# Reading a minibinder's interface with a CRM domain

The binder covers a patch of helices and adjoining loops on a CRM domain-containing protein from the Terrabacteria group. Nonpolar side chains lie there among several acidic residues and an arginine.

Target sequence: MLTTKQKCELRSLAQTIKPVFQIGKEGITENMARDILAYLNKNELMKISILQNCSLTKEEATSELEALDITVVQKIGRQLVCYKQSDNAKKPIIFEK

Starting binder, 88 residues long: DPAEDNQGLTEAERAAFRRLQVRIRAVVGKERRERRSREAAINADIILLIERSYLRYAAEGSIESARKARFLYRLAERYVARLEELLQ

Predicted starting complex, target first:
């Protein structure tokens, strides 16, 4: 479970990240889930957008991401900042103690 | 069904997942024995991740955990069907 300090570090790192996935009216499909998990396996941190045509609320989208063991550390407008630790990350995020 | 969205997992839902687990054991077991492709191996890994997560949330028993479990069940069904097709 991430500490408040660790979440703050992730939010800071995410300030320059652009969204890489867009959740539309079909929600998180099996194809999108595969792509999200592969992306986080290499990068650990991402932004994802919720399109206006999406029937999921931010809370519902957060719930589905959490079900995949993804932590949502920030909600900004229609964007979610997402984190998942990976042993295979090319540039692992290292937290301060 | 909106009424189900505001309650914990039903026994029918738990039984449906147990039936899916029989398919999971069969198709993942087949993948591990045959090792036909990288795509099949990735699908099997995702199925196992989803199964672990489902069991965790199903055990918690809250309304929010039940919603996560329902999402995971739908996703697992699609991945299991896909892996069954890949190994046909």
């Amino acid at each position: 479970m991430l500490t408040t300090k660790q979440k703050c570090e992730l939010r800071s790192l995410a300030q320059t990240i652009k969204p890489v996935f867009q959740i539309g009216k079909e929600g998180i499909t099996e194809n999108m889930a595969r792509d999200i998990l592969a992306y986080l396996n290499k990068n650990e941190l991402m932004k994802i957008s919720i399109l206006q045509n999406c029937s999921l609320t931010k809370e519902e989208a957060t719930s589905e991401l959490e079900a995949l063991d993804i932590t949502v550390v920030q909600k900004i407008g229609r964007q979610l900042v997402c984190y998942k630790q990976s042993d295979n990350a090319k540039k692992p995020i290292i937290f301060e103690k | 069904d909106p009424a189900e969205d505001n309650q914990g997992l039903t026994e029918a839902e738990r039984a449906a997942f147990r039936r899916l687990q029989v398919r999971i054991r069969a198709v993942v077991g087949k993948e591990r024995r045959e090792r036909r492709s990288r795509e099949a191996a990735i699908n099997a890994d995702i199925i196992l991740l989803i199964e672990r997560s489902y069991l965790r949330y199903a055990a918690e028993g809250s309304i929010e955990s039940a919603r996560k479990a329902r999402f995971l069940y739908r996703l697992a069904e699609r991945y299991v069907a896909r892996l069954e097709e890949l190994l046909q």

The binder meets this surface with its third and fourth helices. All structures and changes in binding described here come from computation, not experiment. Each step is made on, and compared with, the best design so far, called the baseline. Replacements are always in the binder.

## Step 1: p.Glu39Tyr/p.Phe71His

The pair p.Glu39Tyr/p.Phe71His is predicted to be very harmful. In the baseline, Glu39 on helix 3 only grazes target Arg34, while Phe71 on helix 4 rests against target Ile28, Glu64, Ala67 and Leu68. The variant cannot be placed reliably on the target. Polar histidine probably suits that largely nonpolar patch poorly, although either replacement could be responsible.

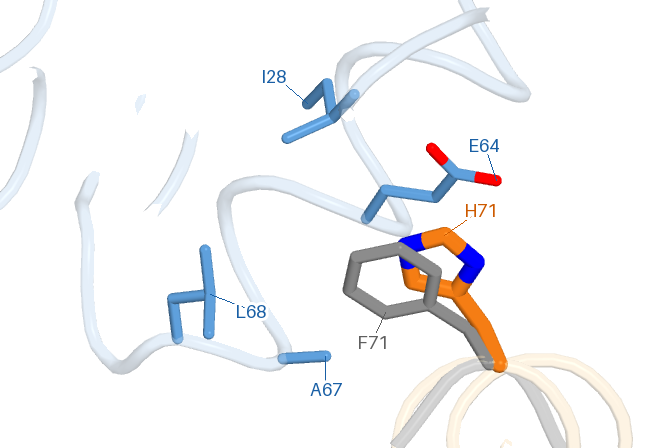
The p.Phe71His variant is laid onto the baseline pose, with the old side chain gray, the new one orange, and target Ile28, Glu64, Ala67 and Leu68 blue. Only one of the repeated predictions is pictured each time, with dashes for its possible hydrogen bonds; the discussion ignores those that don't recur across predictions.

## Step 2: p.Arg56Phe

By the score, p.Arg56Phe is far inferior. Arg56 on helix 3 forms a salt bridge with target Asp69, whereas phenylalanine finds no lasting partner. Other contacts go too, including the hydrogen bond from binder Tyr57 to the backbone of target Glu66. The charge pair apparently helps seat its neighbors.

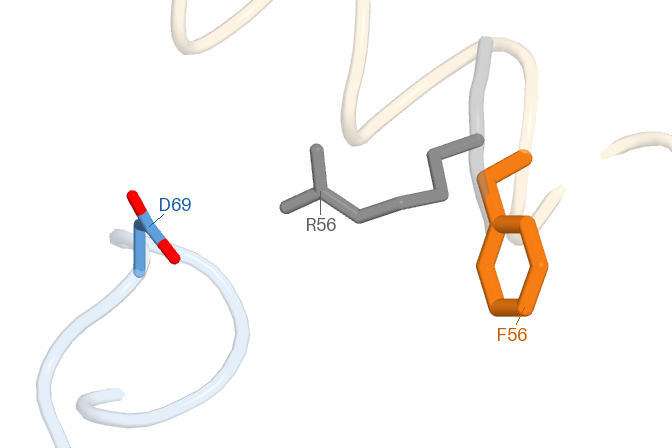
The p.Arg56Phe replacement is shown with target Asp69.

## Step 3: p.Asn43Asp

The replacement p.Asn43Asp is computed to be favorable and enters the baseline. Asn43 on helix 3 hardly reaches target Arg34, but aspartate forms a salt bridge with it. The two side chains have nearly the same shape, so the added negative charge is the likely source of the gain.

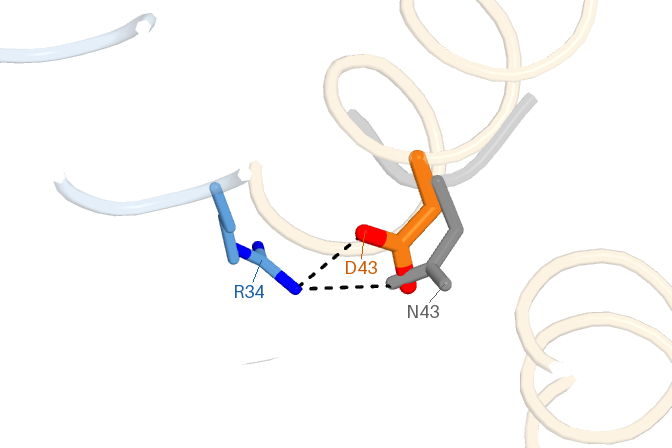
Target Arg34 appears beside p.Asn43Asp.

## Step 4: p.Glu39Asp/p.Leu49Thr

Together, p.Glu39Asp/p.Leu49Thr are predicted to be harmful. In the new baseline, binder Glu39 makes a salt bridge with target Arg34 and also hydrogen-bonds to it through its own backbone. Aspartate keeps only the bridge. Farther along helix 3, Leu49 lies against target Leu68, a contact the smaller, more polar threonine cannot sustain. Either loss may matter.

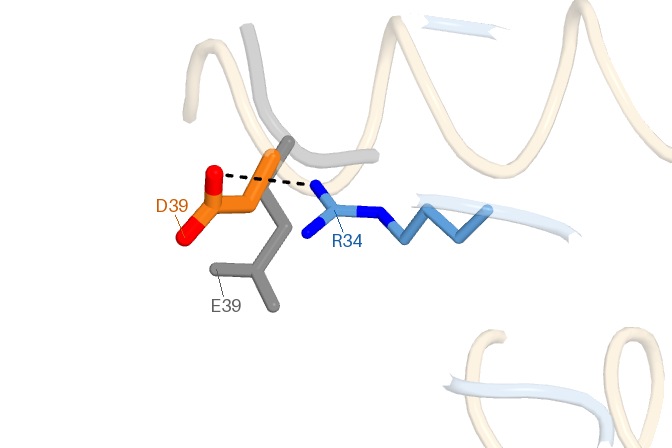
The p.Glu39Asp replacement is drawn with target Arg34.

## Step 5: p.Asp43Ala/p.Arg56His

The combination p.Asp43Ala/p.Arg56His is computed to be strongly unfavorable. Binder Asp43 and Arg56 pair with target Arg34 and Asp69, respectively, and the variant has no dependable placement. Alanine is uncharged and histidine mostly so at neutral pH, so helix 3 presumably loses both salt bridges.

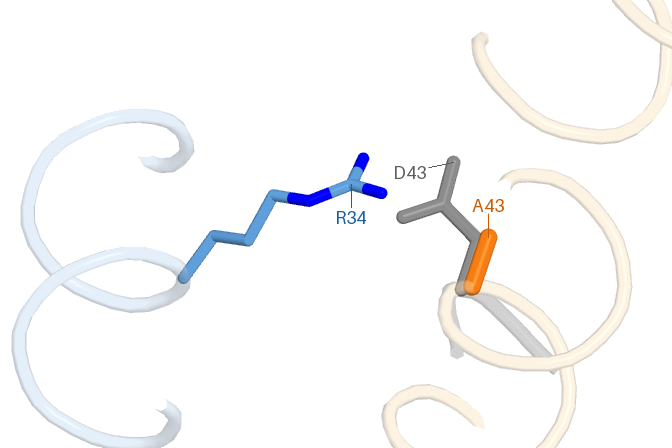
The p.Asp43Ala variant is overlaid on the baseline pose near target Arg34.

## Step 6: p.Tyr79Thr

With p.Tyr79Thr, the design is inferior by the score. Tyr79 on helix 4 leans on target Glu30 and hydrogen-bonds to the target backbone at Glu30 and Arg34. Threonine merely brushes Glu30. It also has a hydroxyl, but seems too short to span the gap that the ring fills.

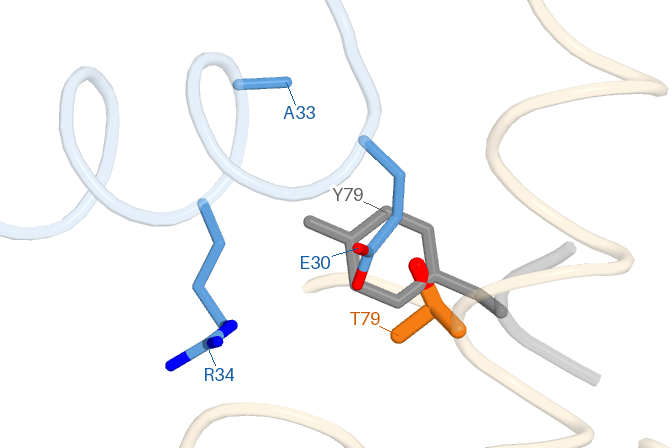
Target Glu30, Ala33 and Arg34 are shown with p.Tyr79Thr.

## Step 7: p.Glu39Arg/p.Lys68Phe

Introducing p.Glu39Arg/p.Lys68Phe is predicted to be very harmful. Binder Glu39 pairs with target Arg34, while Lys68 on helix 4 lies along target Ser63 and Ala67 and pairs with Glu66. No trustworthy pose emerges for the variant. The new arginine may repel target Arg34, or the rigid ring may fit badly where flexible lysine lay.

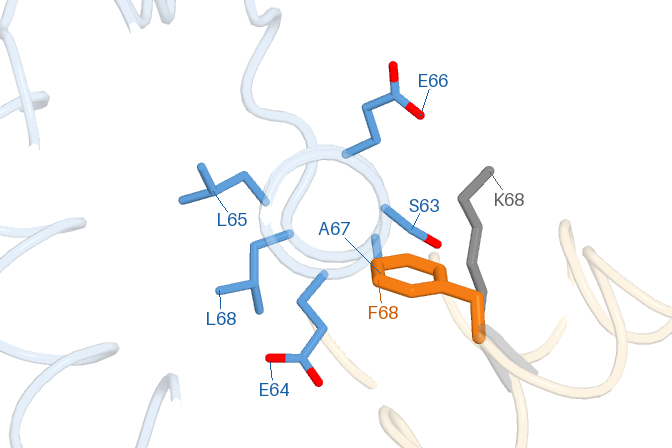
The p.Lys68Phe variant is laid onto the baseline pose beside target Ser63 through Leu68.

## Step 8: p.Ile42Gln/p.Lys68Ser

The pair p.Ile42Gln/p.Lys68Ser is computed to be unfavorable. On helix 3, Ile42 grazes target Arg34, whereas glutamine settles against target Ala38. Serine gives up the lysine's salt bridge and packing, only skimming target Ala67.

The binder also shifts. Its Ile46, Leu49 and Ile50 gain contacts with target Ala38, Asn41 and Leu37, respectively, but its Ser53 and Tyr57 lose their hold on target Ala67, and its Phe71 leaves target Ile28. The new contacts apparently do not repay those losses.

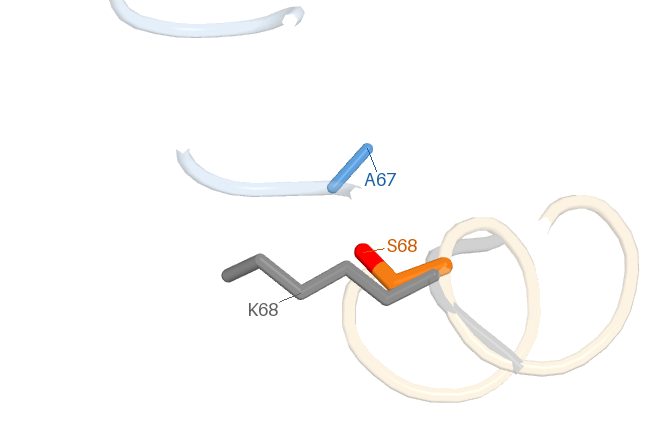
The p.Lys68Ser replacement appears with target Ala67, the old binder being laid onto the new pose.

## Step 9: p.Leu49Phe/p.Ser53Asn

The design with p.Leu49Phe/p.Ser53Asn is superior by the score and becomes the baseline. Where binder Leu49 meets target Leu68, phenylalanine spreads across Leu37, Leu68 and Asp69. Binder Asn53 keeps serine's hydrogen bond to the backbone of target Ala67 and adds one to Asp69. Binder Ile46 loses contact with target Leu37, but the broader ring, the amide or both seem to outweigh that.

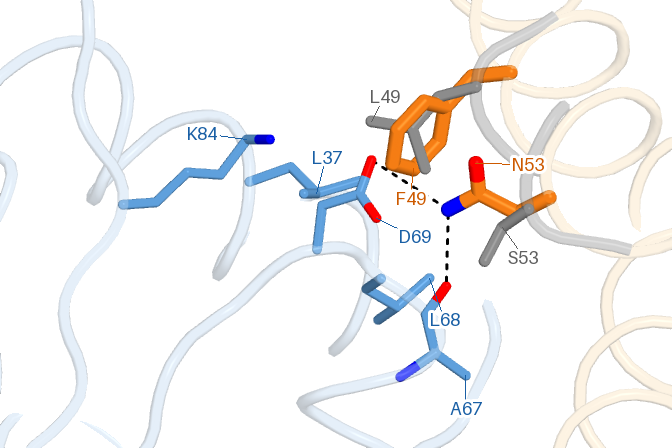
The p.Leu49Phe/p.Ser53Asn replacements are shown with target Leu37, Ala67, Leu68, Asp69 and Lys84.

## Step 10: p.Phe49Lys/p.Asn53Ser

At the same positions, p.Phe49Lys/p.Asn53Ser is computed to be strongly unfavorable. Binder Lys49 holds none of the ring's contacts, and Ser53 only brushes target Ala67 and Asp69, to which asparagine hydrogen-bonds. Binder Lys68 also stops resting on target Glu66. Since earlier baselines carry serine, a charge facing the target's leucines is the likelier problem, though it is not tested alone.

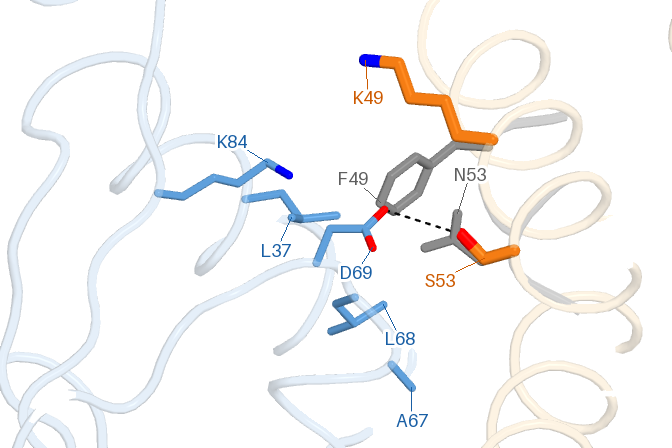
The p.Phe49Lys/p.Asn53Ser replacements are shown with target Leu37, Ala67, Leu68, Asp69 and Lys84.

## Step 11: p.Lys68Phe/p.Arg74Glu

By the score, p.Lys68Phe/p.Arg74Glu is far inferior. On helix 4, Lys68 and Arg74 form salt bridges with target Glu66 and Glu64, respectively. The variant's position is too uncertain for its contacts to be read. Glutamate would put like charges together, and phenylalanine at binder position 68 again accompanies a large setback, so both are suspect.

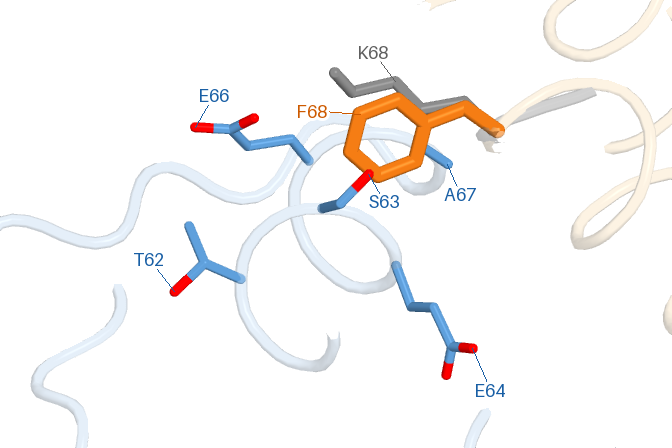
The p.Lys68Phe variant is overlaid on the baseline pose with target Thr62, Ser63, Glu64, Glu66 and Ala67.

## Step 12: p.Arg78Asp/p.Tyr79Phe

The pair p.Arg78Asp/p.Tyr79Phe is predicted to be helpful and is carried forward. Binder Phe79 gives up tyrosine's hydrogen bonds but lies against target Arg34 as well as Glu30. Binder Asp78 touches Glu30, as arginine does, and binder Arg82 trades a hydrogen bond to target Asn31 for packing against Glu30.

Better packing may contribute, but the contacts do not fully explain the gain: binder Asp78 and Asp43 now both sit near the like-charged target Glu30.

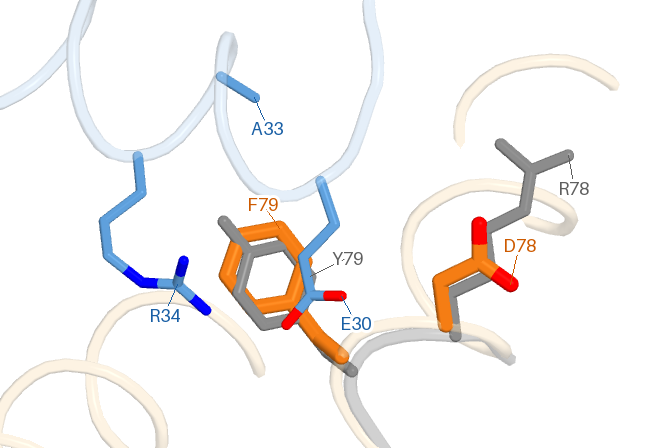
Target Glu30, Ala33 and Arg34 are drawn with p.Arg78Asp/p.Tyr79Phe.

## Step 13: p.Ile46Glu/p.Phe49Trp

On helix 3, p.Ile46Glu/p.Phe49Trp is computed to be highly unfavorable. Binder Ile46 rests on target Arg34, whereas glutamate forms no salt bridge there and only grazes target Leu37. Tryptophan keeps phenylalanine's partners. Elsewhere, binder Arg74 gains a hydrogen bond to the backbone of target Ile28, while binder Lys68 and Arg82 lose packing. Losing the nonpolar isoleucine is a plausible cause, though tryptophan's bulk may contribute.

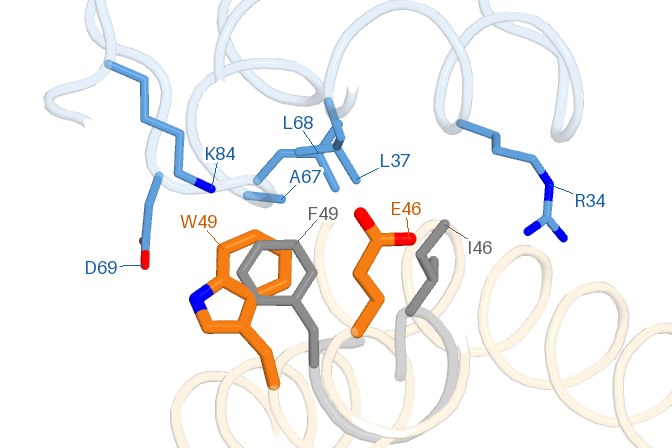
The p.Ile46Glu/p.Phe49Trp replacements appear with target residues including Arg34, Leu37, Leu68 and Asp69.

## Step 14: p.Asn53Ile/p.Arg82Tyr

With p.Asn53Ile/p.Arg82Tyr, the design is inferior by the score. Binder Ile53 touches target Asp69 but cannot make asparagine's hydrogen bonds, and binder Tyr57 loses its bond to the backbone of target Glu66. On helix 4, Tyr82 rests on target Glu30 just as arginine does. The missing hydrogen bonds offer the readier explanation.

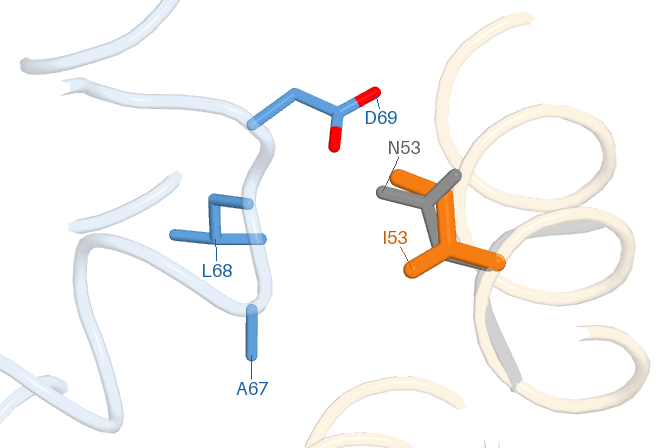
The p.Asn53Ile replacement is shown with target Ala67, Leu68 and Asp69.

## Step 15: p.Leu72Phe/p.Asp78Leu

The combination p.Leu72Phe/p.Asp78Leu is predicted to be very harmful. On helix 4, Leu72 meets target Ala67 and Asp78 meets target Glu30, but the variant yields no reliable arrangement. A larger ring might crowd the already closely surrounded Ala67, although the effect of the new leucine cannot be separated out.

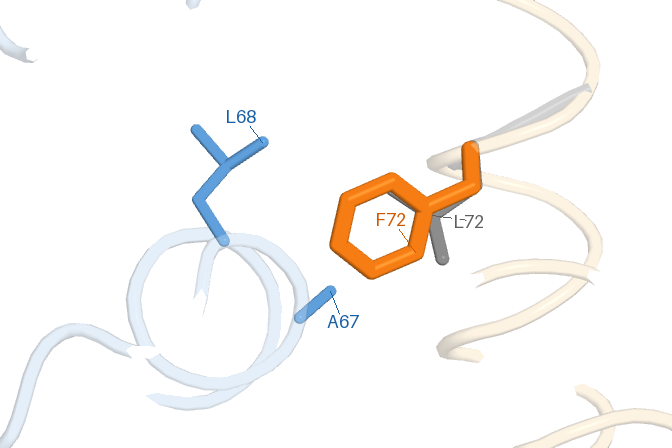
The p.Leu72Phe variant is laid onto the baseline pose beside target Ala67 and Leu68.

## Step 16: p.Lys68Ala

The replacement p.Lys68Ala is predicted to be harmless but brings no clear gain, so the baseline keeps lysine. Binder Lys68 lies along target Ser63, Glu66 and Ala67 and forms a salt bridge with Glu66, while alanine scarcely reaches Ala67. Those contacts therefore seem dispensable, and their loss alone is unlikely to explain steps 7, 8 and 11.

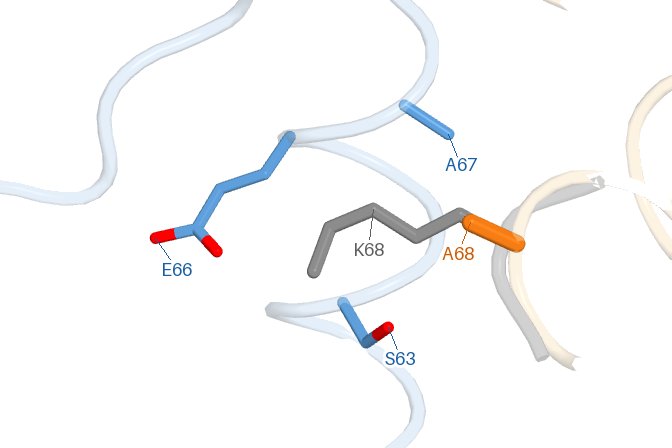
Target Ser63, Glu66 and Ala67 are drawn with p.Lys68Ala.

## The resulting design

The best design overall comes from step 12. It carries p.Asn43Asp/p.Leu49Phe/p.Ser53Asn/p.Arg78Asp/p.Tyr79Phe, is far superior to the start by the score, and has a confidently predicted interface.

Final sequence: DPAEDNQGLTEAERAAFRRLQVRIRAVVGKERRERRSREAAIDADIILFIERNYLRYAAEGSIESARKARFLYRLAEDFVARLEELLQ

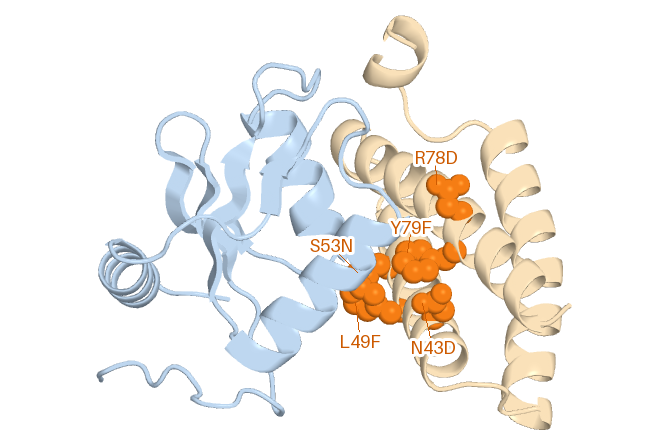
The whole final complex shows the target in pale blue, the binder in pale orange, and side chains that differ from the start as orange spheres.

## What this target wants from a binder

The predictions favor a nonpolar center flanked by matched charges. Binder Phe49 and Phe71, with Leu72 and Leu75, cover target Ile28, Ala33, Leu37, Ala67 and Leu68, while binder Ile46 rests on target Arg34. Binder Asn53 and Tyr57 supply hydrogen bonds to the target backbone. Where these positions are varied, the evidence comes from paired replacements, so individual contributions remain uncertain.

Single replacements give firmer support for an acid at binder position 43 facing target Arg34, and an arginine at binder position 56 facing target Asp69. Binder position 79 appears to need an aromatic ring but can do without the hydroxyl. Not every salt bridge counts equally, since binder position 68 accepts alanine.

The predictions argue against removing the charge at binder position 56 or shortening the side chain at 79. More tentatively, they discourage polar or charged residues at binder positions 46, 49 and 71, a nonpolar one at 53, bulky rings at 68 and 72, and charge reversals at 39 and 74.